# A nanobody against antibiotic biosynthesis monooxygenase

The target was an antibiotic biosynthesis monooxygenase from Gammaproteobacteria.

Target sequence: MYVVANRVPVAAEWHDAFEERFRARAGQVDLQPGFVRMEILRPDSEDGVYIVLTHWQDKAAFENWVGSDDFKIAHQNPLPKEAFTGPGKLERHTAIIVSEKS

Starting nanobody, numbered sequentially along the chain: ELQLVESGGGLVQAGGSLTVSCAASGFTLGKYFVGWSRQAPGKERELVAMIYTINFIFYADTVEGRFTISRDNAKNTLYLQMNSLKPEDTAMYYCVAQLFTKSGKRYGEFDYWGQGTQVTVSG

The predicted pose of the binder on its target:
Amino acid sequence: MYVVANRVPVAAEWHDAFEERFRARAGQVDLQPGFVRMEILRPDSEDGVYIVLTHWQDKAAFENWVGSDDFKIAHQNPLPKEAFTGPGKLERHTAIIVSEKS
Amino acid sequence: ELQLVESGGGLVQAGGSLTVSCAASGFTLGKYFVGWSRQAPGKERELVAMIYTINFIFYADTVEGRFTISRDNAKNTLYLQMNSLKPEDTAMYYCVAQLFTKSGKRYGEFDYWGQGTQVTVSG
């Protein structure tokens, strides 16, 4: 499983607007071939960052989404730059050990 | 007339740093997905870095942690800061841009390309 974490430093007054974009579900990534799941992680600390965490069957599935027209549509109307205290950081991992409750 | 003009390439020693720039004229960089592609001699083109949005910035695995892409909208200029350079970073570096809208383009394809700036890492 290929795991992508986009670390997003969101300004405090924009937290609700940021979260609402994902609740609205318009242009949703969850319909993409090879998508497994997405989690929006809210920081527990005031200085923390959000994490948009996505899980894909493989790296190719993630890359196909980034190259898709659906991705372009989903990203053509971002929140204003004032909503962010810095740039996002994209981290990519392969899950090599997975343990789930039985 | 839309133009992308790169500059700042040159010869640099391994472990060194270099910044390349891309000046855009005839269009506003903020209305496009913008980034850098490179081509080493005898190799396929490689997407190096892209700004899709301020909160979605892509880097190739081969440059992650060493290169930083940035954009100055007031100057309509795109930058690539390259640190910890290696001989394998030697390539022609192209500024690239793609429209936000549906274009029929696939991953690694772009609407606009600059003429490139050469970066040579000796070492």

All structures and outcomes were computed predictions, and none was measured in a laboratory.

## The CDR2 loop and its neighbours

Trial 1 made the change T53V in the binder's CDR2, where threonine rested against target H75. Incorporating it was predicted to reduce affinity. The variant could not be placed reliably on the target. Because valine is close to threonine in size, the result suggested that the hydroxyl group mattered.

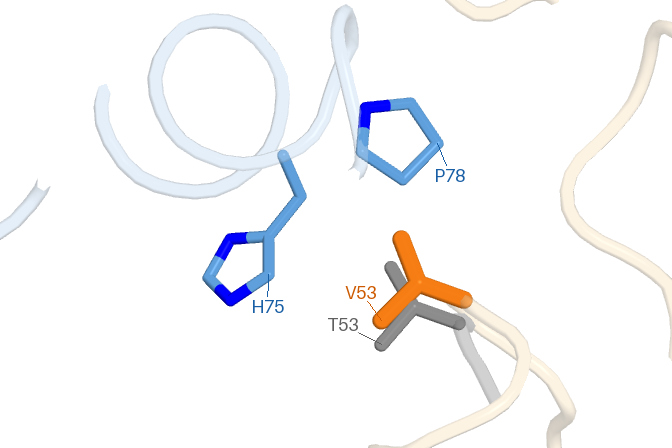
T53V near target H75 and P78, with the old side chain gray, the new one orange and target residues blue. Throughout, dashed lines are the polar contacts of just the one model drawn; the text counts only contacts that most of the models share.

Trial 2 combined I54F and N55L. Binder I54 lay against target F84 and P87 and shared a backbone hydrogen bond with G88, while binder N55 touched target V8 and F84 and made a backbone hydrogen bond to N6. The pair worsened predicted binding. No dependable pose emerged, though the added bulk may have crowded a closely fitted backbone.

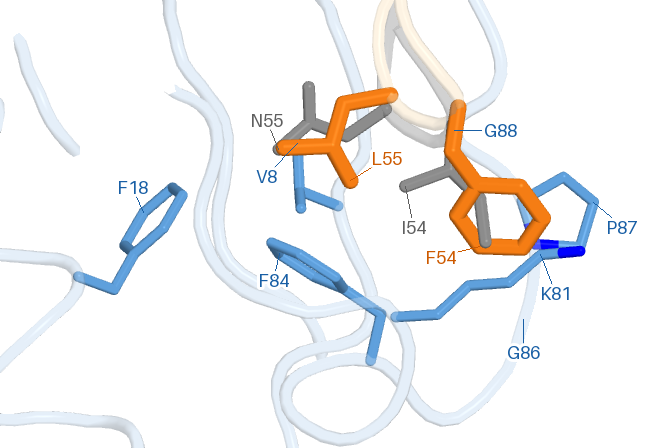
I54F and N55L among target V8, F18, F84, P87 and G88.

Trial 3 introduced Q98V and K102G in CDR3, where the glutamine grazed target K72 and the lysine leaned on target D69. The predicted outcome for binding was essentially no change, and neither was kept. The valine settled against target K72 while the glycine made no lasting contact, so the effects may have been small or offsetting.

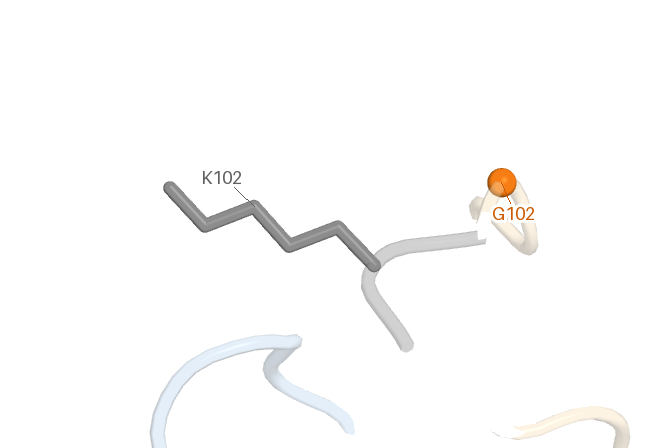
K102G, with the old binder laid onto the new pose and no target residue near enough to draw.

Trial 4 paired I54L, beside target F84 and P87, with F56S, whose original ring lay among target F62, V66, F71 and L90. Put simply, the binder was predicted to stick less tightly. Its placement became uncertain. Serine probably could not cover that hydrophobic patch, although the leucine may also have contributed.

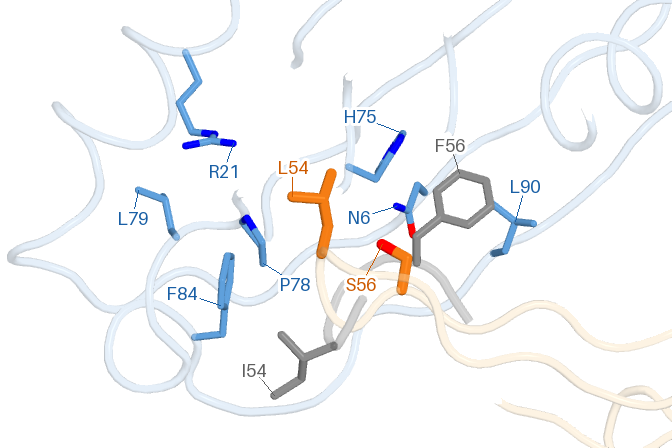
I54L and F56S laid onto the earlier pose, near target N6, H75, F84 and L90.

Trial 5 joined F33Q in CDR1 to T101W in CDR3. The phenylalanine had pressed on target K72, which the threonine only brushed. With both in place, the binder was predicted to underperform the current lead, still the starting design. No credible pose was available to show whether losing one ring or adding the other was responsible.

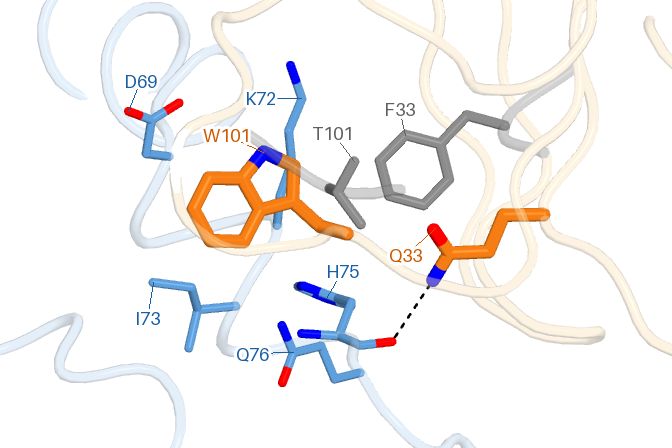
T101W and F33Q beside target D69, K72, I73, H75 and Q76.

Trial 6 combined N55L, at the contact with target V8 and F84, with G104L, where glycine skimmed target D69. Incorporating the two leucines was expected to reduce affinity. The complex was poorly defined. Both variants carrying L55 had now fallen behind, which hinted at limited room, though neither isolated that change.

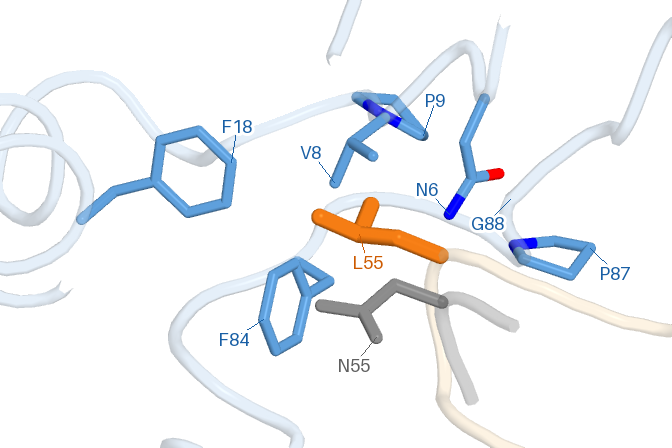
N55L laid onto the earlier pose, near target N6, V8, F18 and F84.

Trial 7 tested N55A alone, shortening the side chain that met target V8 and F84. This greatly improved predicted binding, and the variant became the current lead. Alanine kept both contacts and the backbone hydrogen bond to target N6, so the contacts alone did not explain the gain. A methyl group plausibly fitted this nonpolar site without the cost of burying an amide or accommodating leucine.

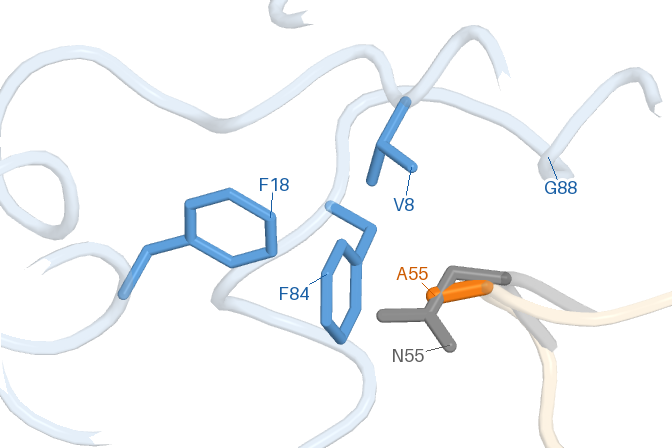
N55A beside target V8, F18, F84 and G88.

## CDR1 and CDR3 around target D69

Trial 8 added G30S and K102G to the lead carrying A55. Binder G30 had no persistent partner, and K102 now only grazed target D69. The computed outcome for binding was about the same, so the current lead stayed. Serine remained unengaged, and the new glycine brushed target D69 and K72. Binder I57 and F58 reached target P87 and R92, respectively, without evident benefit.

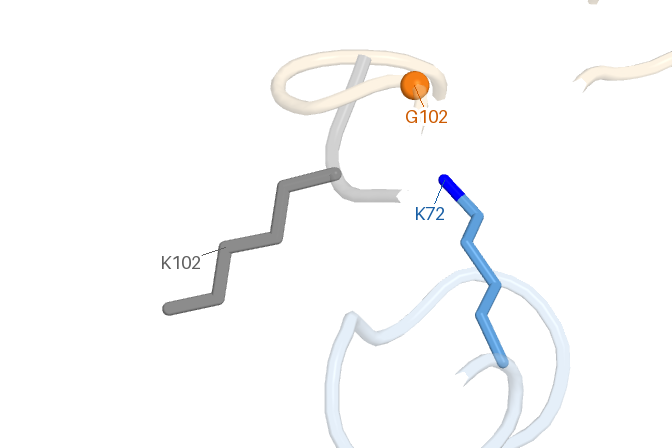
K102G near target K72, with the old binder laid onto the new pose.

Trial 9 made G104A and R106P, at residues that lightly touched target D69 and G67, respectively. In short, the binder was predicted to stick far more tightly, and both changes were carried forward. Alanine lay against target S68 and D69 and made a backbone hydrogen bond to D69, whereas proline had no stable contact.

Elsewhere, binder F56, F58 and F100 gained target H75, R92 and K72, respectively. Binder I54 lost target G86 and P87, and binder D61 lost its salt bridge to target K59. Both new residues restrict backbone motion and may have steadied CDR3, but their contributions could not be separated.

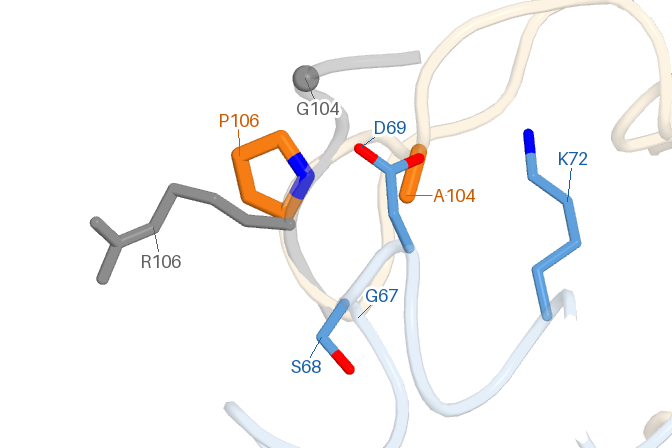
G104A and R106P near target G67, S68, D69 and K72, with the old binder laid onto the new pose.

## The aromatic contacts and target R92

Trial 10 replaced two rings through F56S and Y107N. Binder F56 had contacted target F62, F71, H75 and L90, and binder Y107 had covered target E63 and V66. With these changes in place, the binder fell far below the current lead in the predictions. It had no trustworthy pose, probably because small polar groups could not replace the broad aromatic surfaces.

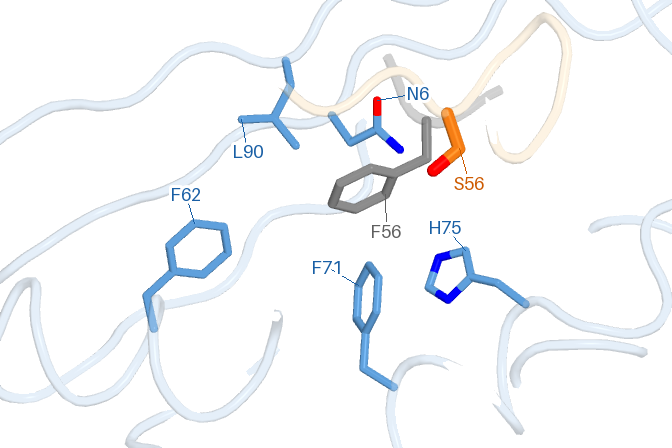
F56S among target N6, F62, F71, H75 and L90.

Trial 11 introduced F58D and S103P. The phenylalanine had rested on target R92, and the serine had skimmed target D69 and K72. Incorporating the pair was predicted to boost affinity, and this variant became the current lead. Aspartate formed a salt bridge with target R92, while proline kept the same light contacts.

Binder D61 switched its salt bridge from target R92 to K59, binder Y59 lost its backbone hydrogen bond to R92, and binder F56 reached target W65. Charge pairing was a likely reason for the gain, though loop stiffening by proline could have shared in it.

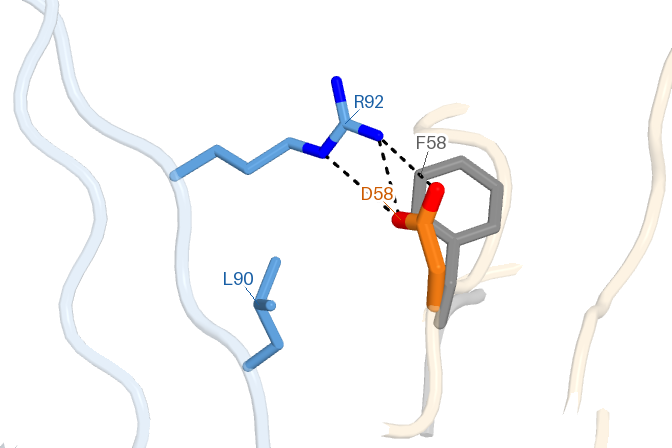
F58D beside target L90 and R92.

Trial 12 combined F100D and Y107R. Binder F100 had lain against target Q76, while binder Y107 touched target E63 and V66 and now hydrogen-bonded to R92. These changes worsened modelled binding. Aspartate only brushed target K72. Arginine formed a salt bridge with target E63 but lost V66 and approached the positive R92, so repulsion and lost packing may have outweighed the new bridge.

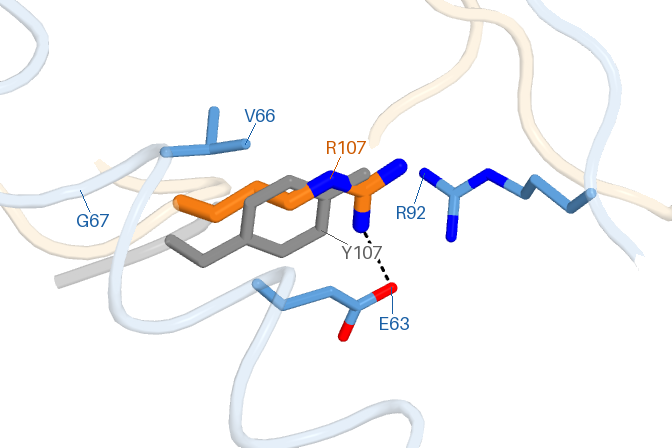
Y107R near target E63, V66, G67 and R92.

Trial 13 paired K102Y, at a residue with a backbone hydrogen bond to target K72, with Y107L, at the contact with target E63, V66 and R92. The predicted outcome for binding was a decline. The new tyrosine met target D69, K72 and I73 and hydrogen-bonded to Q76. Leucine retained target E63 and V66 but lost the bond to R92, suggesting that nonpolar contact alone might not replace binder Y107.

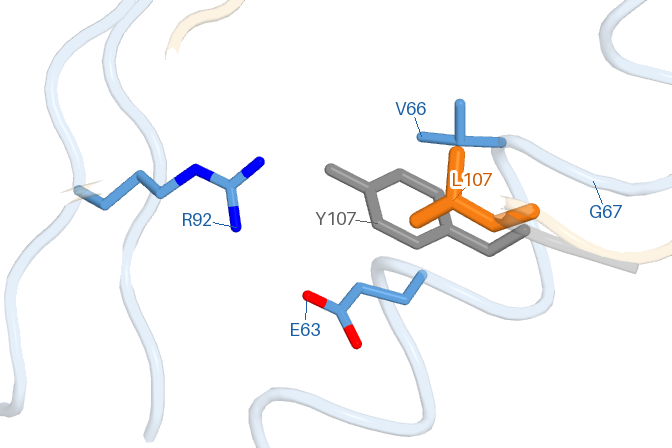
Y107L near target E63, V66, G67 and R92.

Trial 14 made F56Y and Y107E. The phenylalanine had nestled among target F62, W65, F71, H75 and L90, and the tyrosine had spanned target E63, V66 and R92. Simply put, the binder was expected to hold far less tightly. Binder Y56 kept only target F71 and L90, and the glutamate sat against the negative target E63. A hydroxyl in a hydrophobic site and charge repulsion were both plausible costs.

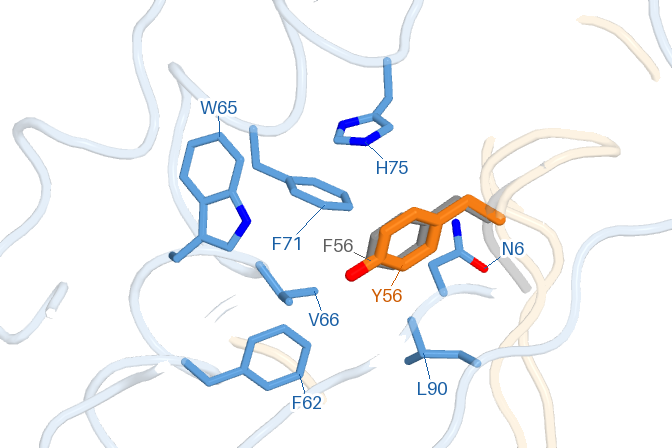
F56Y among target F62, W65, V66, F71, H75 and L90.

## The surface around target K72 and H75

Trial 15 combined T53L, where threonine touched target H75 and P78, with D58Q, where aspartate paired with target R92. With both in place, the binder was predicted to underperform the current lead by a wide margin. No reliable pose resulted. Removing the charge, and trading a small hydroxyl-bearing residue for a larger nonpolar one, could each have hurt.

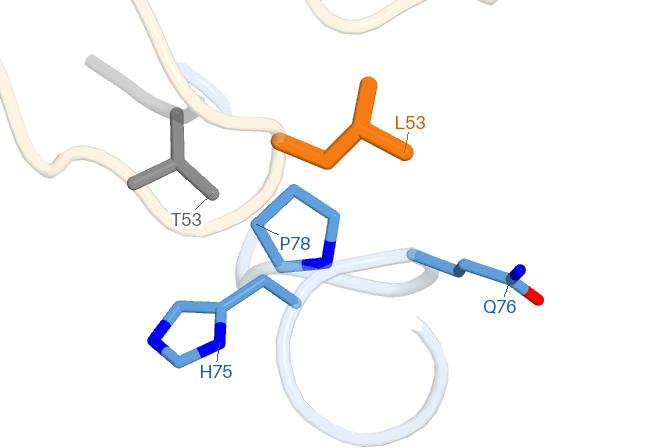
T53L laid onto the earlier pose, near target H75, Q76 and P78.

Trial 16 tested Q98D, at a glutamine that scarcely reached target K72. Incorporating it was predicted to leave affinity about the same, and it was not kept. Aspartate formed a salt bridge with that lysine, but binder L99 lost its backbone hydrogen bond to it. The gain and loss may have cancelled.

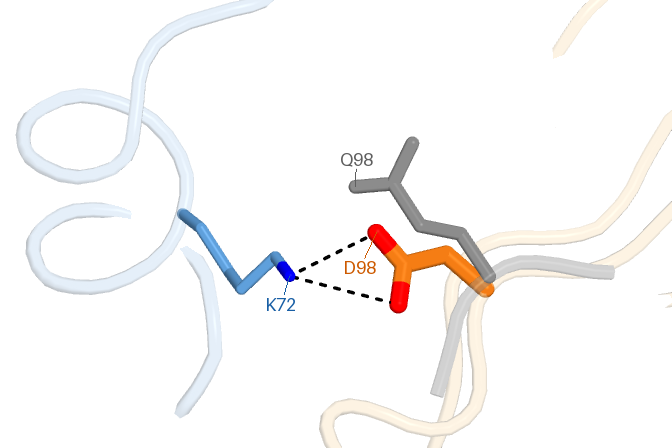
Q98D beside target K72.

Trial 17 made F100N and Y107N, replacing the ring on target Q76 and the ring across target E63, V66 and R92. Together they greatly worsened predicted binding. Binder N100 still touched target Q76, whereas binder N107 had no consistent contact. This pointed toward the missing tyrosine as the larger cost, without proving it.

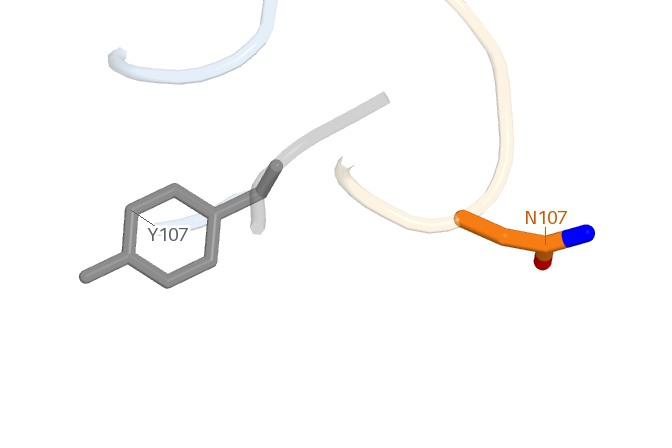
Y107N, with the old binder laid onto the new pose and no target residue near enough to draw.

Trial 18 tested T53Y, at the threonine against target H75 and P78. The computed outcome for binding was a decline. Tyrosine kept both contacts and added target F84, but binder F56 lost target F62, W65 and H75. The larger ring may have won its extra contact by shifting CDR2 away from the hydrophobic patch.

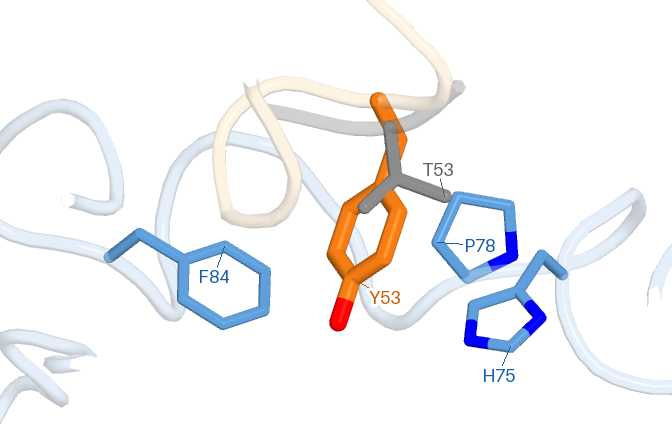
T53Y beside target H75, P78 and F84.

## The whole interface

The best design came from trial 11 and carried N55A, F58D, S103P, G104A and R106P. Its predicted binding ranked far above that of the start, and its interface was modelled with confidence.

Final sequence: ELQLVESGGGLVQAGGSLTVSCAASGFTLGKYFVGWSRQAPGKERELVAMIYTIAFIDYADTVEGRFTISRDNAKNTLYLQMNSLKPEDTAMYYCVAQLFTKPAKPYGEFDYWGQGTQVTVSG

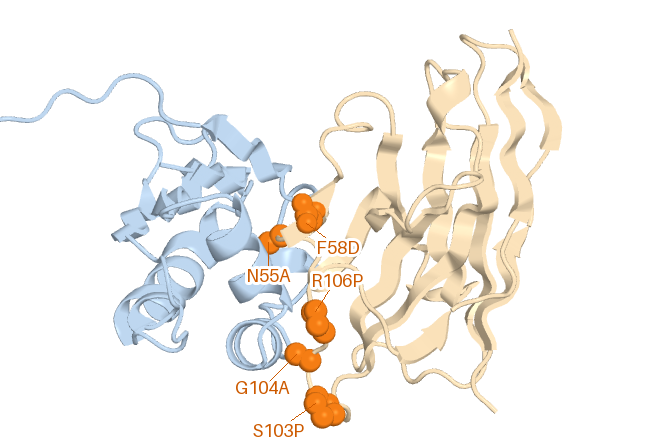
The final complex, with the target pale blue, the binder pale orange and side chains that differ from the start as orange spheres.

In CDR2, the predictions favored a close fit: threonine at binder position 53 against target H75 and P78, isoleucine at 54 with its backbone bonded to target G88, alanine at 55 against target V8 and F84, and phenylalanine at 56 in the patch around target F62, F71 and L90. Single changes supported the choices at 53 and 55, while the others rested on paired changes. Nearby, binder D58 and D61 complemented the positive charges of target R92 and K59.

In CDR3, the predictions favored alanine at 104 against target S68 and D69, with prolines at binder positions 103 and 106. They also favored tyrosine at 107, which combined packing on target E63 and V66 with a hydrogen bond to R92. Binder F33 in CDR1 and F100 in CDR3 supplied further aromatic contacts, while positions 98 and 102 appeared more tolerant.

The predictions argued against valine or bulky residues at binder position 53, leucine at 55, polar groups at 56, and replacing the tyrosine at 107, particularly with a charge beside a like charge on the target. An added contact or salt bridge was not enough on its own, and had to be weighed against the interactions it displaced.